Scientist: The target is a Chitinophagaceae protein containing a co-chaperone DjlA N-terminal domain, and the binder is a 67-residue minibinder.

The target sequence, possibly a single domain of the protein, is: MRSFYNQATPTLTPIAPFSYVPSNEHAAWFAIAYTIACINGDISEEARKTFCKLITSKSFFSGHQTLDYFFELKKISDLLPPKEIIRAAARLINPENAPTLFCIIVEILLTKGYLTRKEENLLDYLSLRLALDDNLTDKITEVLLIKNKGNWIS

The starting binder is: MDDRREEIIKLLKEAYAETGSVSEEEIEEFAKEFLDKVEERGYEDISLDEALLFGSNFISEVARSQQ

Structure prediction before any mutation:
């Protein structure tokens, strides 16, 4: 079993003997969003508040205990690289919800007003796995950059 | 451990003390239930920020489900 590296030197052997399947679409949403939000390390206070607001306040998650999805993810987060988590979880995302999920994640990342190269690369991967149109994801990113301009210009 | 558990409970109570929709005693009960679930799953390394994030969500959902 090869170790997991977040954008480190690629391994020749992917993680194969463990099949990660989120328990439902809600768990998959959570897994993708949290994994991407933490790509630069621990989640910042501003990103944490935005994540909580967008997960807790979304009617999609009403009646759900996101603690259960957090624990589900934590069992495998040390075992799988972020892209493997995204690949497995994206299979459970209803295509009608994919643009919404992408918007939420970009908004969480843009709490600091810009996207890092690691974040851009991971968003490109997510878009691929959600089968999103490049024109749509470009529009989403552009609008949210405009919305959040005051966070990094000042 | 016990000091960290008490700190998390204290912070969750402070975050919800002014809402008025859930009594401070209920907030404490829900925070303890949250932490019991964390311990049952063996996640002793939960960060304070993670505990506040998921504890706040847990309390809100439990309180909502009881209405």
């Amino acid at each position: 079993m090869r170790s997991f590296y977040n954008q480190a030197t690629p391994t020749l052997t992917p993680i194969a003997p463990f099949s990660y399947v989120p328990s439902n679409e809600h768990a998959a949403w959570f897994a993708i969003a949290y994994t991407i939000a933490c790509i630069n390390g621990d989640i910042s206070e501003e990103a944490r508040k935005t994540f909580c607001k967008l997960i807790t306040s979304k009617s999609f998650f009403s009646g759900h205990q996101t603690l259960d999805y957090f624990f589900e993810l934590k069992k495998i987060s040390d075992l799988l690289p972020p892209k493997e988590i995204i690949r497995a979880a994206a299979r459970l995302i209803n295509p009608e919800n994919a643009p919404t999920l992408f918007c939420i994640i970009v908004e969480i990342l843009l709490t600091k007003g810009y996207l890092t190269r690691k974040e851009e690369n991971l968003l490109d991967y997510l878009s691929l796995r959600l089968a999103l149109d490049d024109n749509l994801t470009d529009k989403i990113t552009e609008v949210l950059l405009i919305k959040n301009k005051g966070n990094w210009i000042s | 451990m016990d000091d960290r558990r008490e700190e998390i409970i204290k912070l969750l109570k402070e975050a919800y003390a002014e809402t008025g929709s859930v009594s401070e005693e209920e907030i404490e009960e829900f925070a303890k239930e949250f932490l019991d679930k964390v311990e049952e799953r063996g996640y002793e390394d939960i960060s304070l920020d993670e505990a506040l994030l998921f504890g706040s969500n847990f309390i809100s959902e439990v309180a909502r489900s009881q209405q």

Where do they meet?

Colleague: On a largely helical patch that includes target Y34, F51, C52, L67, F70 and F71. The binder approaches with its second and third helices and the loop between them. All structures and outcomes here are computed predictions, with no experimental measurement behind them. Each variant is built on and compared with the best design so far, called the reference.

Scientist: Binder N57, in the third helix, lies against target T66 and hydrogen-bonds to its side chain and backbone. What does N57->I do?

Colleague: Predicted affinity rises sharply, and this becomes the reference. I57 nestles against target C52, I55 and T66. Among other shifts, binder E61 leaves target G63 to take over the hydrogen bonding with T66, and binder F58 moves from target Q65 to L67. The gain probably comes from covering a nonpolar patch while T66 still has a polar partner.

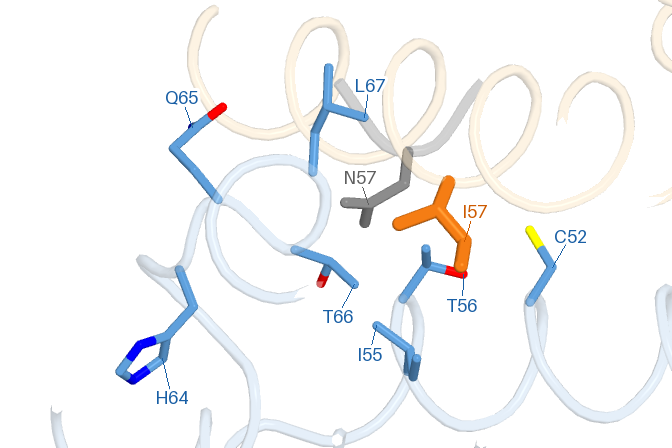
N57->I near target C52, I55 and T66, with the old side chain gray, the new one orange and target residues blue. Here and below, any dashes link polar atoms that lie close in one sampled model; some don't hold up in repeat predictions, and the text doesn't count them.

Scientist: So binder E61, a turn further along, now bonds to the side chain and backbone of target T66. How about E61->Q?

Colleague: It ranks far worse. Glutamine keeps the bond to the T66 side chain, but its backbone partner becomes target H64, and binder I57 slips from target I55 toward F51. A carboxylate accepts hydrogen bonds through both oxygens, which may suit T66 better than an amide does.

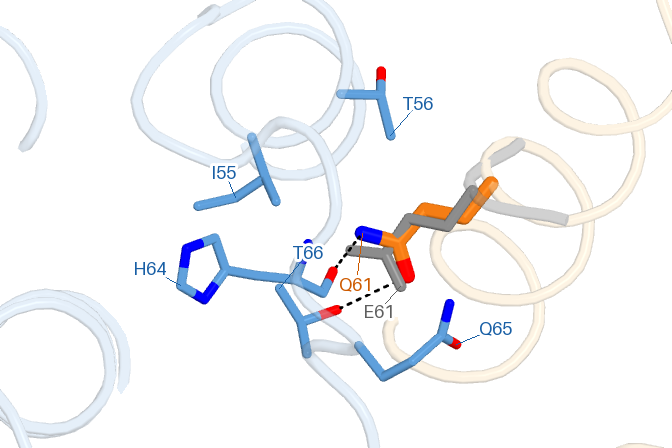
E61->Q beside target H64, Q65 and T66.

Scientist: In the binder's loop, Y43 rests on target F71 and K74. What happens with Y43->L?

Colleague: The variant scores far below the reference. Leucine touches the same residues, so the partners alone don't explain it. Perhaps a broad aromatic ring covers them better than a branched side chain.

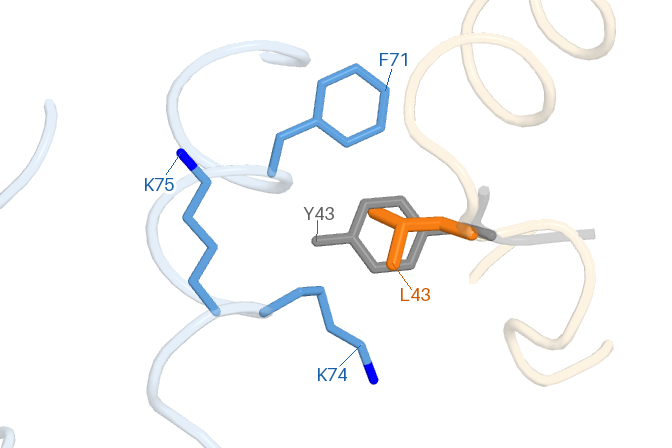
Y43->L with target F71, K74 and K75.

Scientist: Binder R64, late in the third helix, leans on target T56 and hydrogen-bonds to its backbone. And R64->T?

Colleague: Predicted affinity falls. Threonine makes no lasting contact with the target, presumably because it is too short to reach.

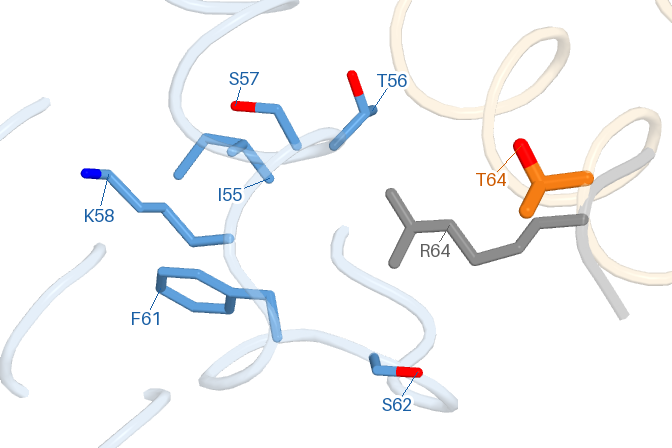
R64->T near target I55, T56 and S57.

Scientist: Binder F58, on the same helix, sits against target L67. How does F58->L compare?

Colleague: It is much inferior by the score. Leucine still meets L67, but binder I57 loses target I55 and binder E61 loses its bond to the target T66 backbone. The ring may help hold those neighbours in position.

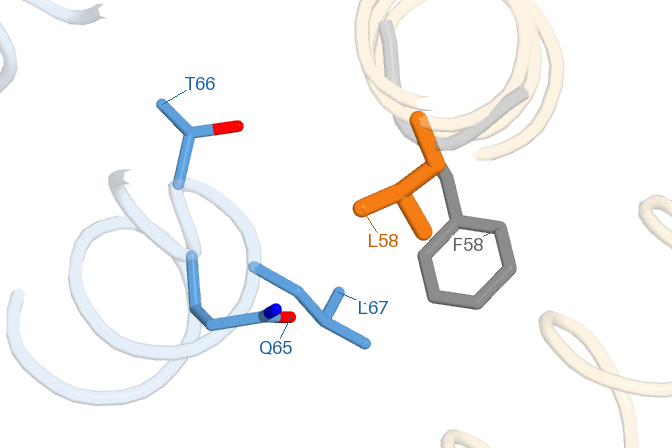
F58->L alongside target Q65, T66 and L67.

Scientist: Back at binder R64, with its backbone bond to target T56, what about R64->Y?

Colleague: Predicted affinity decreases steeply. Tyrosine reaches T56 but makes no hydrogen bond. Together with threonine, this suggests a need for a long, flexible donor, though the contacts don't explain why tyrosine costs more.

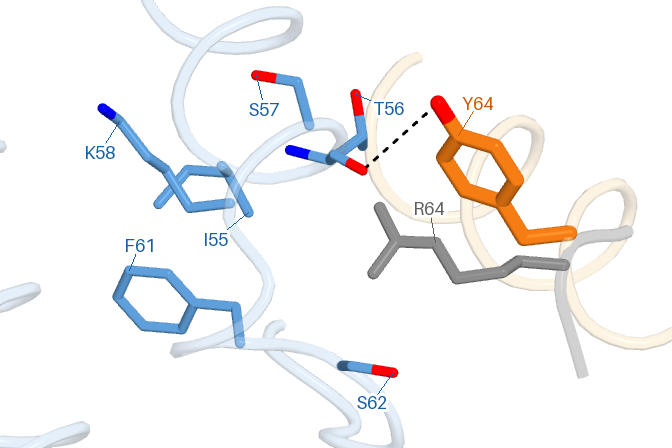
R64->Y near target T56, K58 and F61.

Scientist: On the second helix, binder F34 also touches target L67. What comes of F34->Q?

Colleague: That one ranks far worse. The prediction can't settle on a reliable pose, so there are no new contacts to interpret. Replacing a large hydrophobic ring with a polar group might disturb the interface, the binder's own core, or both.

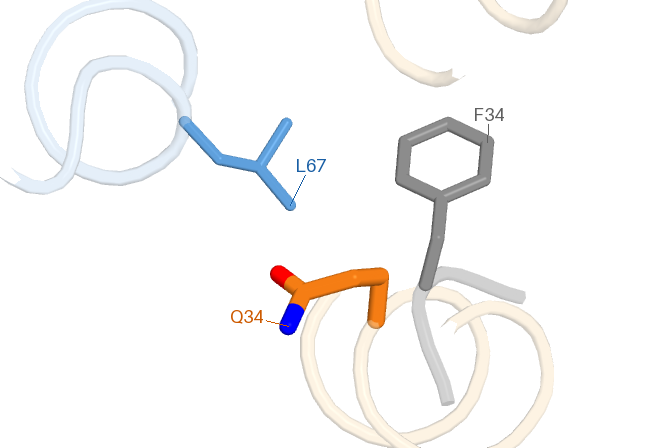
F34->Q with target L67.

Scientist: Binder E50, early in the third helix, hydrogen-bonds to target Y34, lies against F70 and forms a salt bridge with K74. What does E50->A give?

Colleague: It scores below the reference. Alanine only grazes Y34, and although binder L53 picks up target C52, that apparently can't make up for the lost polar interactions.

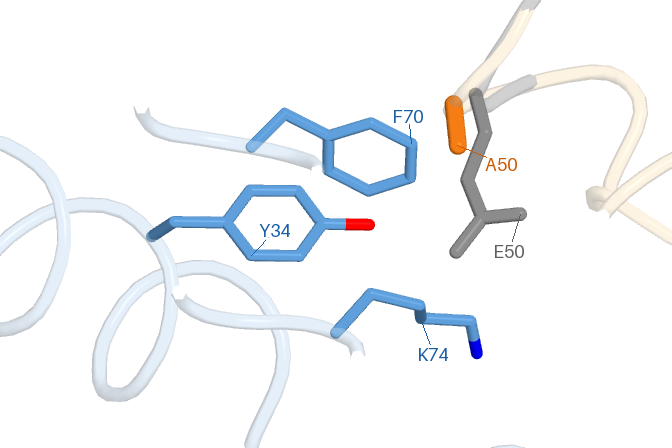
E50->A among target Y34, F70 and K74.

Scientist: Binder V38, in the second helix, just brushes target F71. And with V38->I?

Colleague: Predicted affinity is about level, so the reference keeps valine. Isoleucine makes fuller contact with F71, while binder R41 loses its salt bridge to target D68. Those effects may cancel.

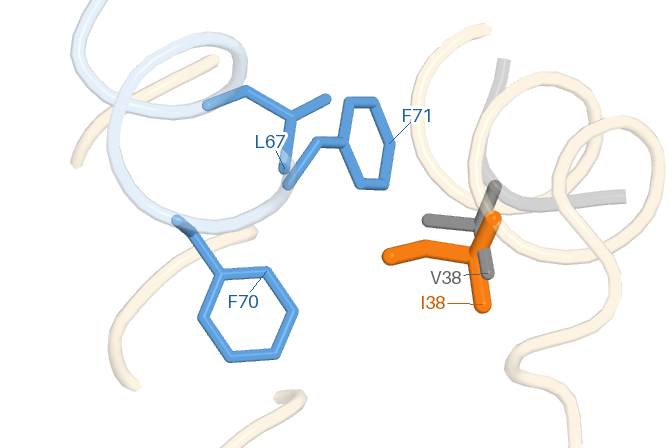
V38->I beside target L67, F70 and F71.

Scientist: Binder Y16, in the first helix, has only a glancing contact with target C52. What about Y16->R?

Colleague: The variant is inferior by the score. Arginine finds no stable partner on the target. Binder E61 also loses its bond to the target T66 backbone, and binder R64 no longer rests against target T56. The cost looks indirect, perhaps a change in how the third helix is seated.

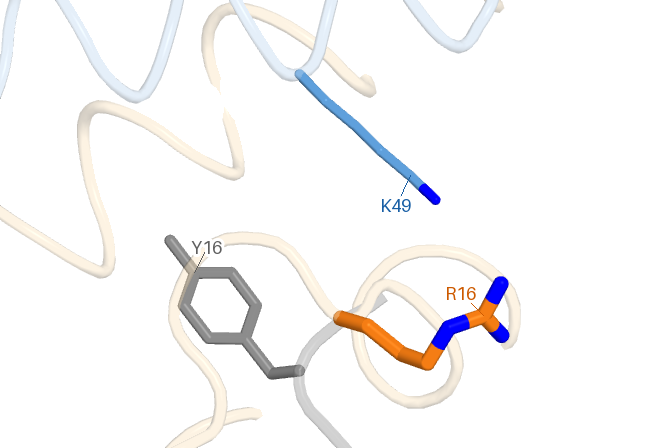
Y16->R near target K49, with the old binder overlaid on the new pose.

Scientist: Returning to binder E61 and its hydrogen bonds with target T66, how does E61->R fare?

Colleague: Predicted affinity falls a long way. Arginine abandons T66 and bonds to the backbone of target F61 and H64. As with glutamine, other backbone partners seem a poor replacement for the way glutamate engages T66.

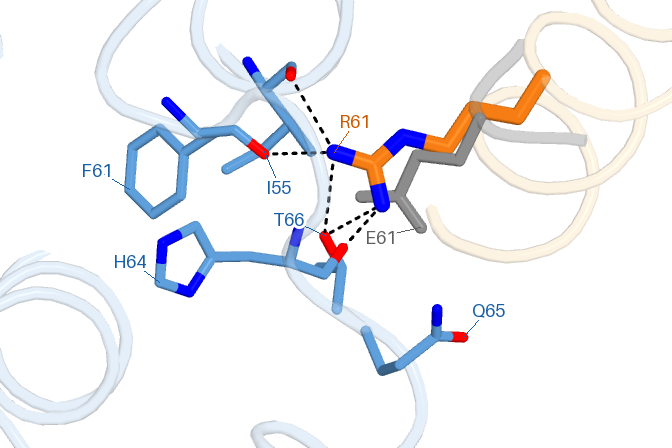
E61->R with target F61, H64 and T66.

Scientist: Binder F54, in the third helix, contacts the aromatic target residues F30, Y34 and F70. What follows from F54->V?

Colleague: Predicted affinity increases, and V54 joins I57 in the reference. Valine keeps F70, gives up F30 and Y34, and gains target L67. A compact hydrophobic group may fit more comfortably here than a bulky ring, even among aromatic neighbours.

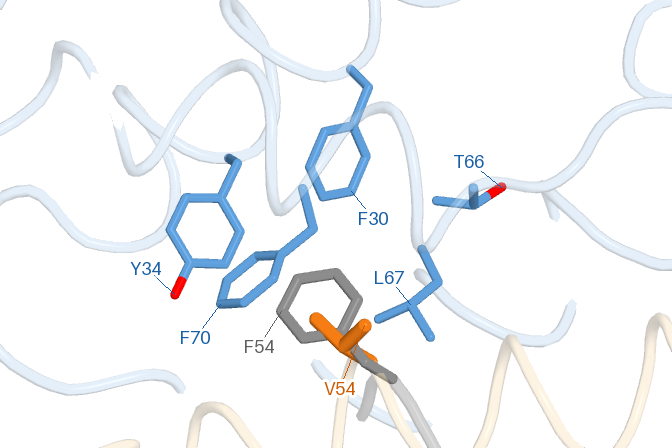
F54->V among target F30, Y34, L67 and F70.

Scientist: Binder V62, further along that helix, has no persistent target contact. What does V62->Q do?

Colleague: It ranks about the same and isn't carried forward. Glutamine merely skims target Q65, probably too lightly to matter.

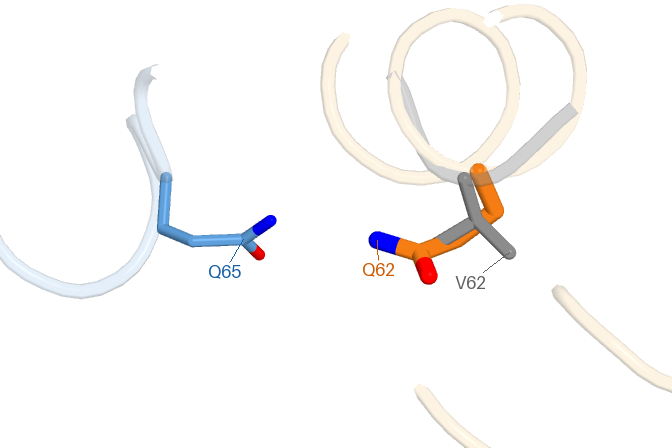
V62->Q next to target Q65.

Scientist: Binder I57 sits against target C52, I55 and T66. How about I57->E?

Colleague: This scores far below the reference. Glutamate touches target F51, C52 and I55 but leaves T66. Nearby contacts shift too: binder S56 gains a hydrogen bond to target R48, while binder S60 loses target T56. Burying a charge in this nonpolar patch is probably costly, which fits isoleucine also outranking asparagine.

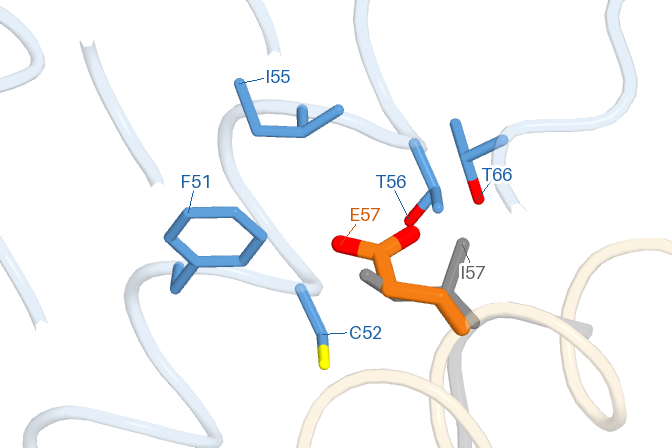
I57->E with target F51, C52, I55 and T66.

Scientist: Take binder Y16 again, at the fringe of target C52. What happens with Y16->F?

Colleague: Predicted affinity hardly moves, and tyrosine stays. Phenylalanine has no consistent target contact. Given the arginine result, the ring may matter for supporting the binder, while the hydroxyl seems dispensable.

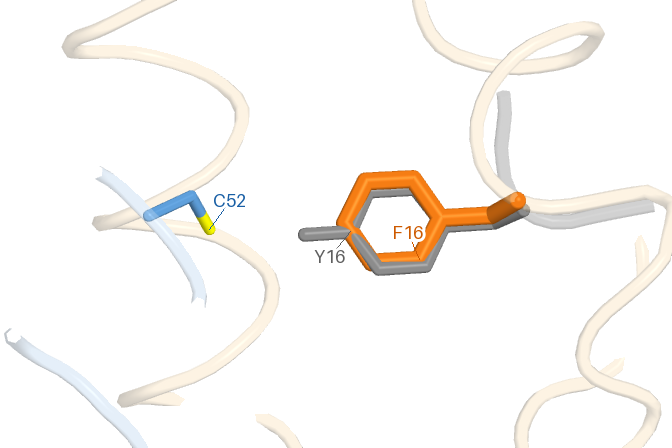
Y16->F near target C52.

Scientist: Binder S56, in the third helix, lies against target C52. And the substitution S56->T?

Colleague: It roughly ties with the reference, which keeps serine. Threonine touches C52 as well, and its extra methyl group appears to add little.

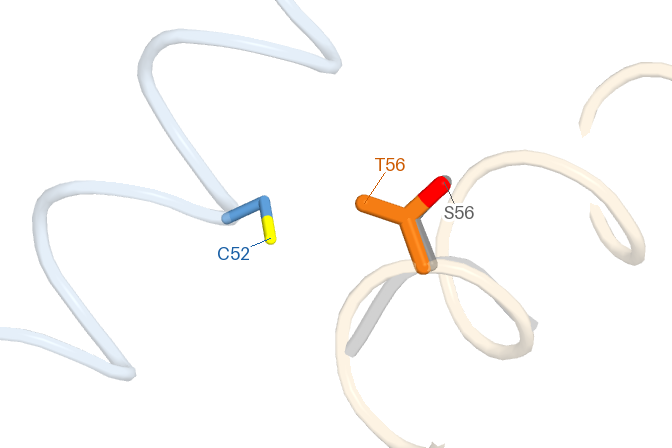
S56->T beside target C52.

Scientist: Binder V54 touches target L67 and F70. Where does V54->A land?

Colleague: It ranks much worse. Alanine keeps F70 but loses L67. Binder K37 gains target F71, yet binder I57 and S60 lose target T56 and T66 between them. The position seems to want an intermediate size, with alanine too small and phenylalanine too bulky.

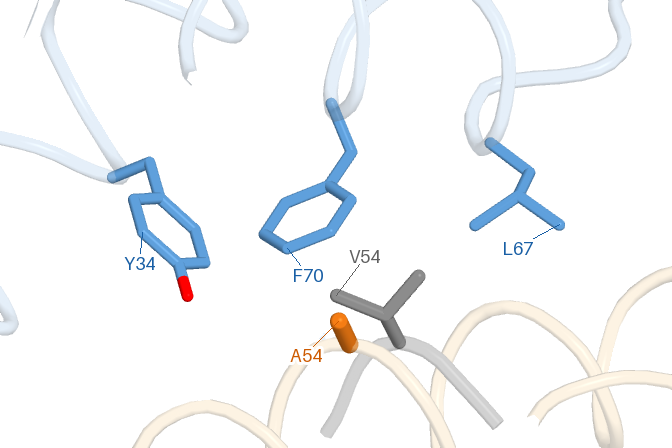
V54->A with target Y34, L67 and F70.

Scientist: Which design is best overall?

Colleague: The one carrying N57->I and F54->V. It is far superior to the start by the score, and its interface is predicted with confidence.

Its sequence is: MDDRREEIIKLLKEAYAETGSVSEEEIEEFAKEFLDKVEERGYEDISLDEALLVGSIFISEVARSQQ

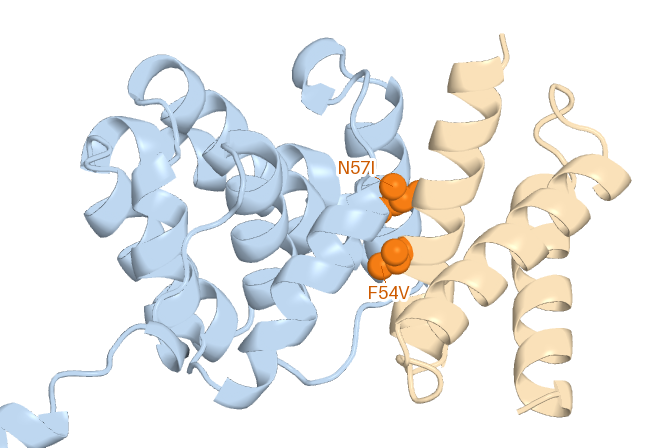
The final complex, with the target pale blue, the binder pale orange and the changed side chains, V54 and I57, as orange spheres.

Scientist: So what does this target want from a binder?

Colleague: The predictions favor a third helix with well-fitted hydrophobic side chains: isoleucine at binder position 57 against target C52, I55 and T66, valine at 54 against L67 and F70, and phenylalanine at 58 against L67. Binder L53 contacts target Y34, R48 and F51, though no variant tests it. Off that helix, aromatic rings are favored at binder 34, on target L67, and at binder 43, on target F71 and K74.

Around this centre, they favor particular polar groups: glutamate at binder 50 for target Y34 and K74, glutamate at binder 61 for target T66, and arginine at binder 64 for the backbone of target T56. Binder positions 38, 56 and 62 tolerate the substitutions tried, without gain.

On the binder, the predictions argue against a polar or charged residue at 57, too much or too little bulk at 54, leucine at 43 or 58, glutamine at 34 and arginine at 16. They also disfavor every replacement tried at 50, 61 and 64, even one as conservative as glutamine for glutamate.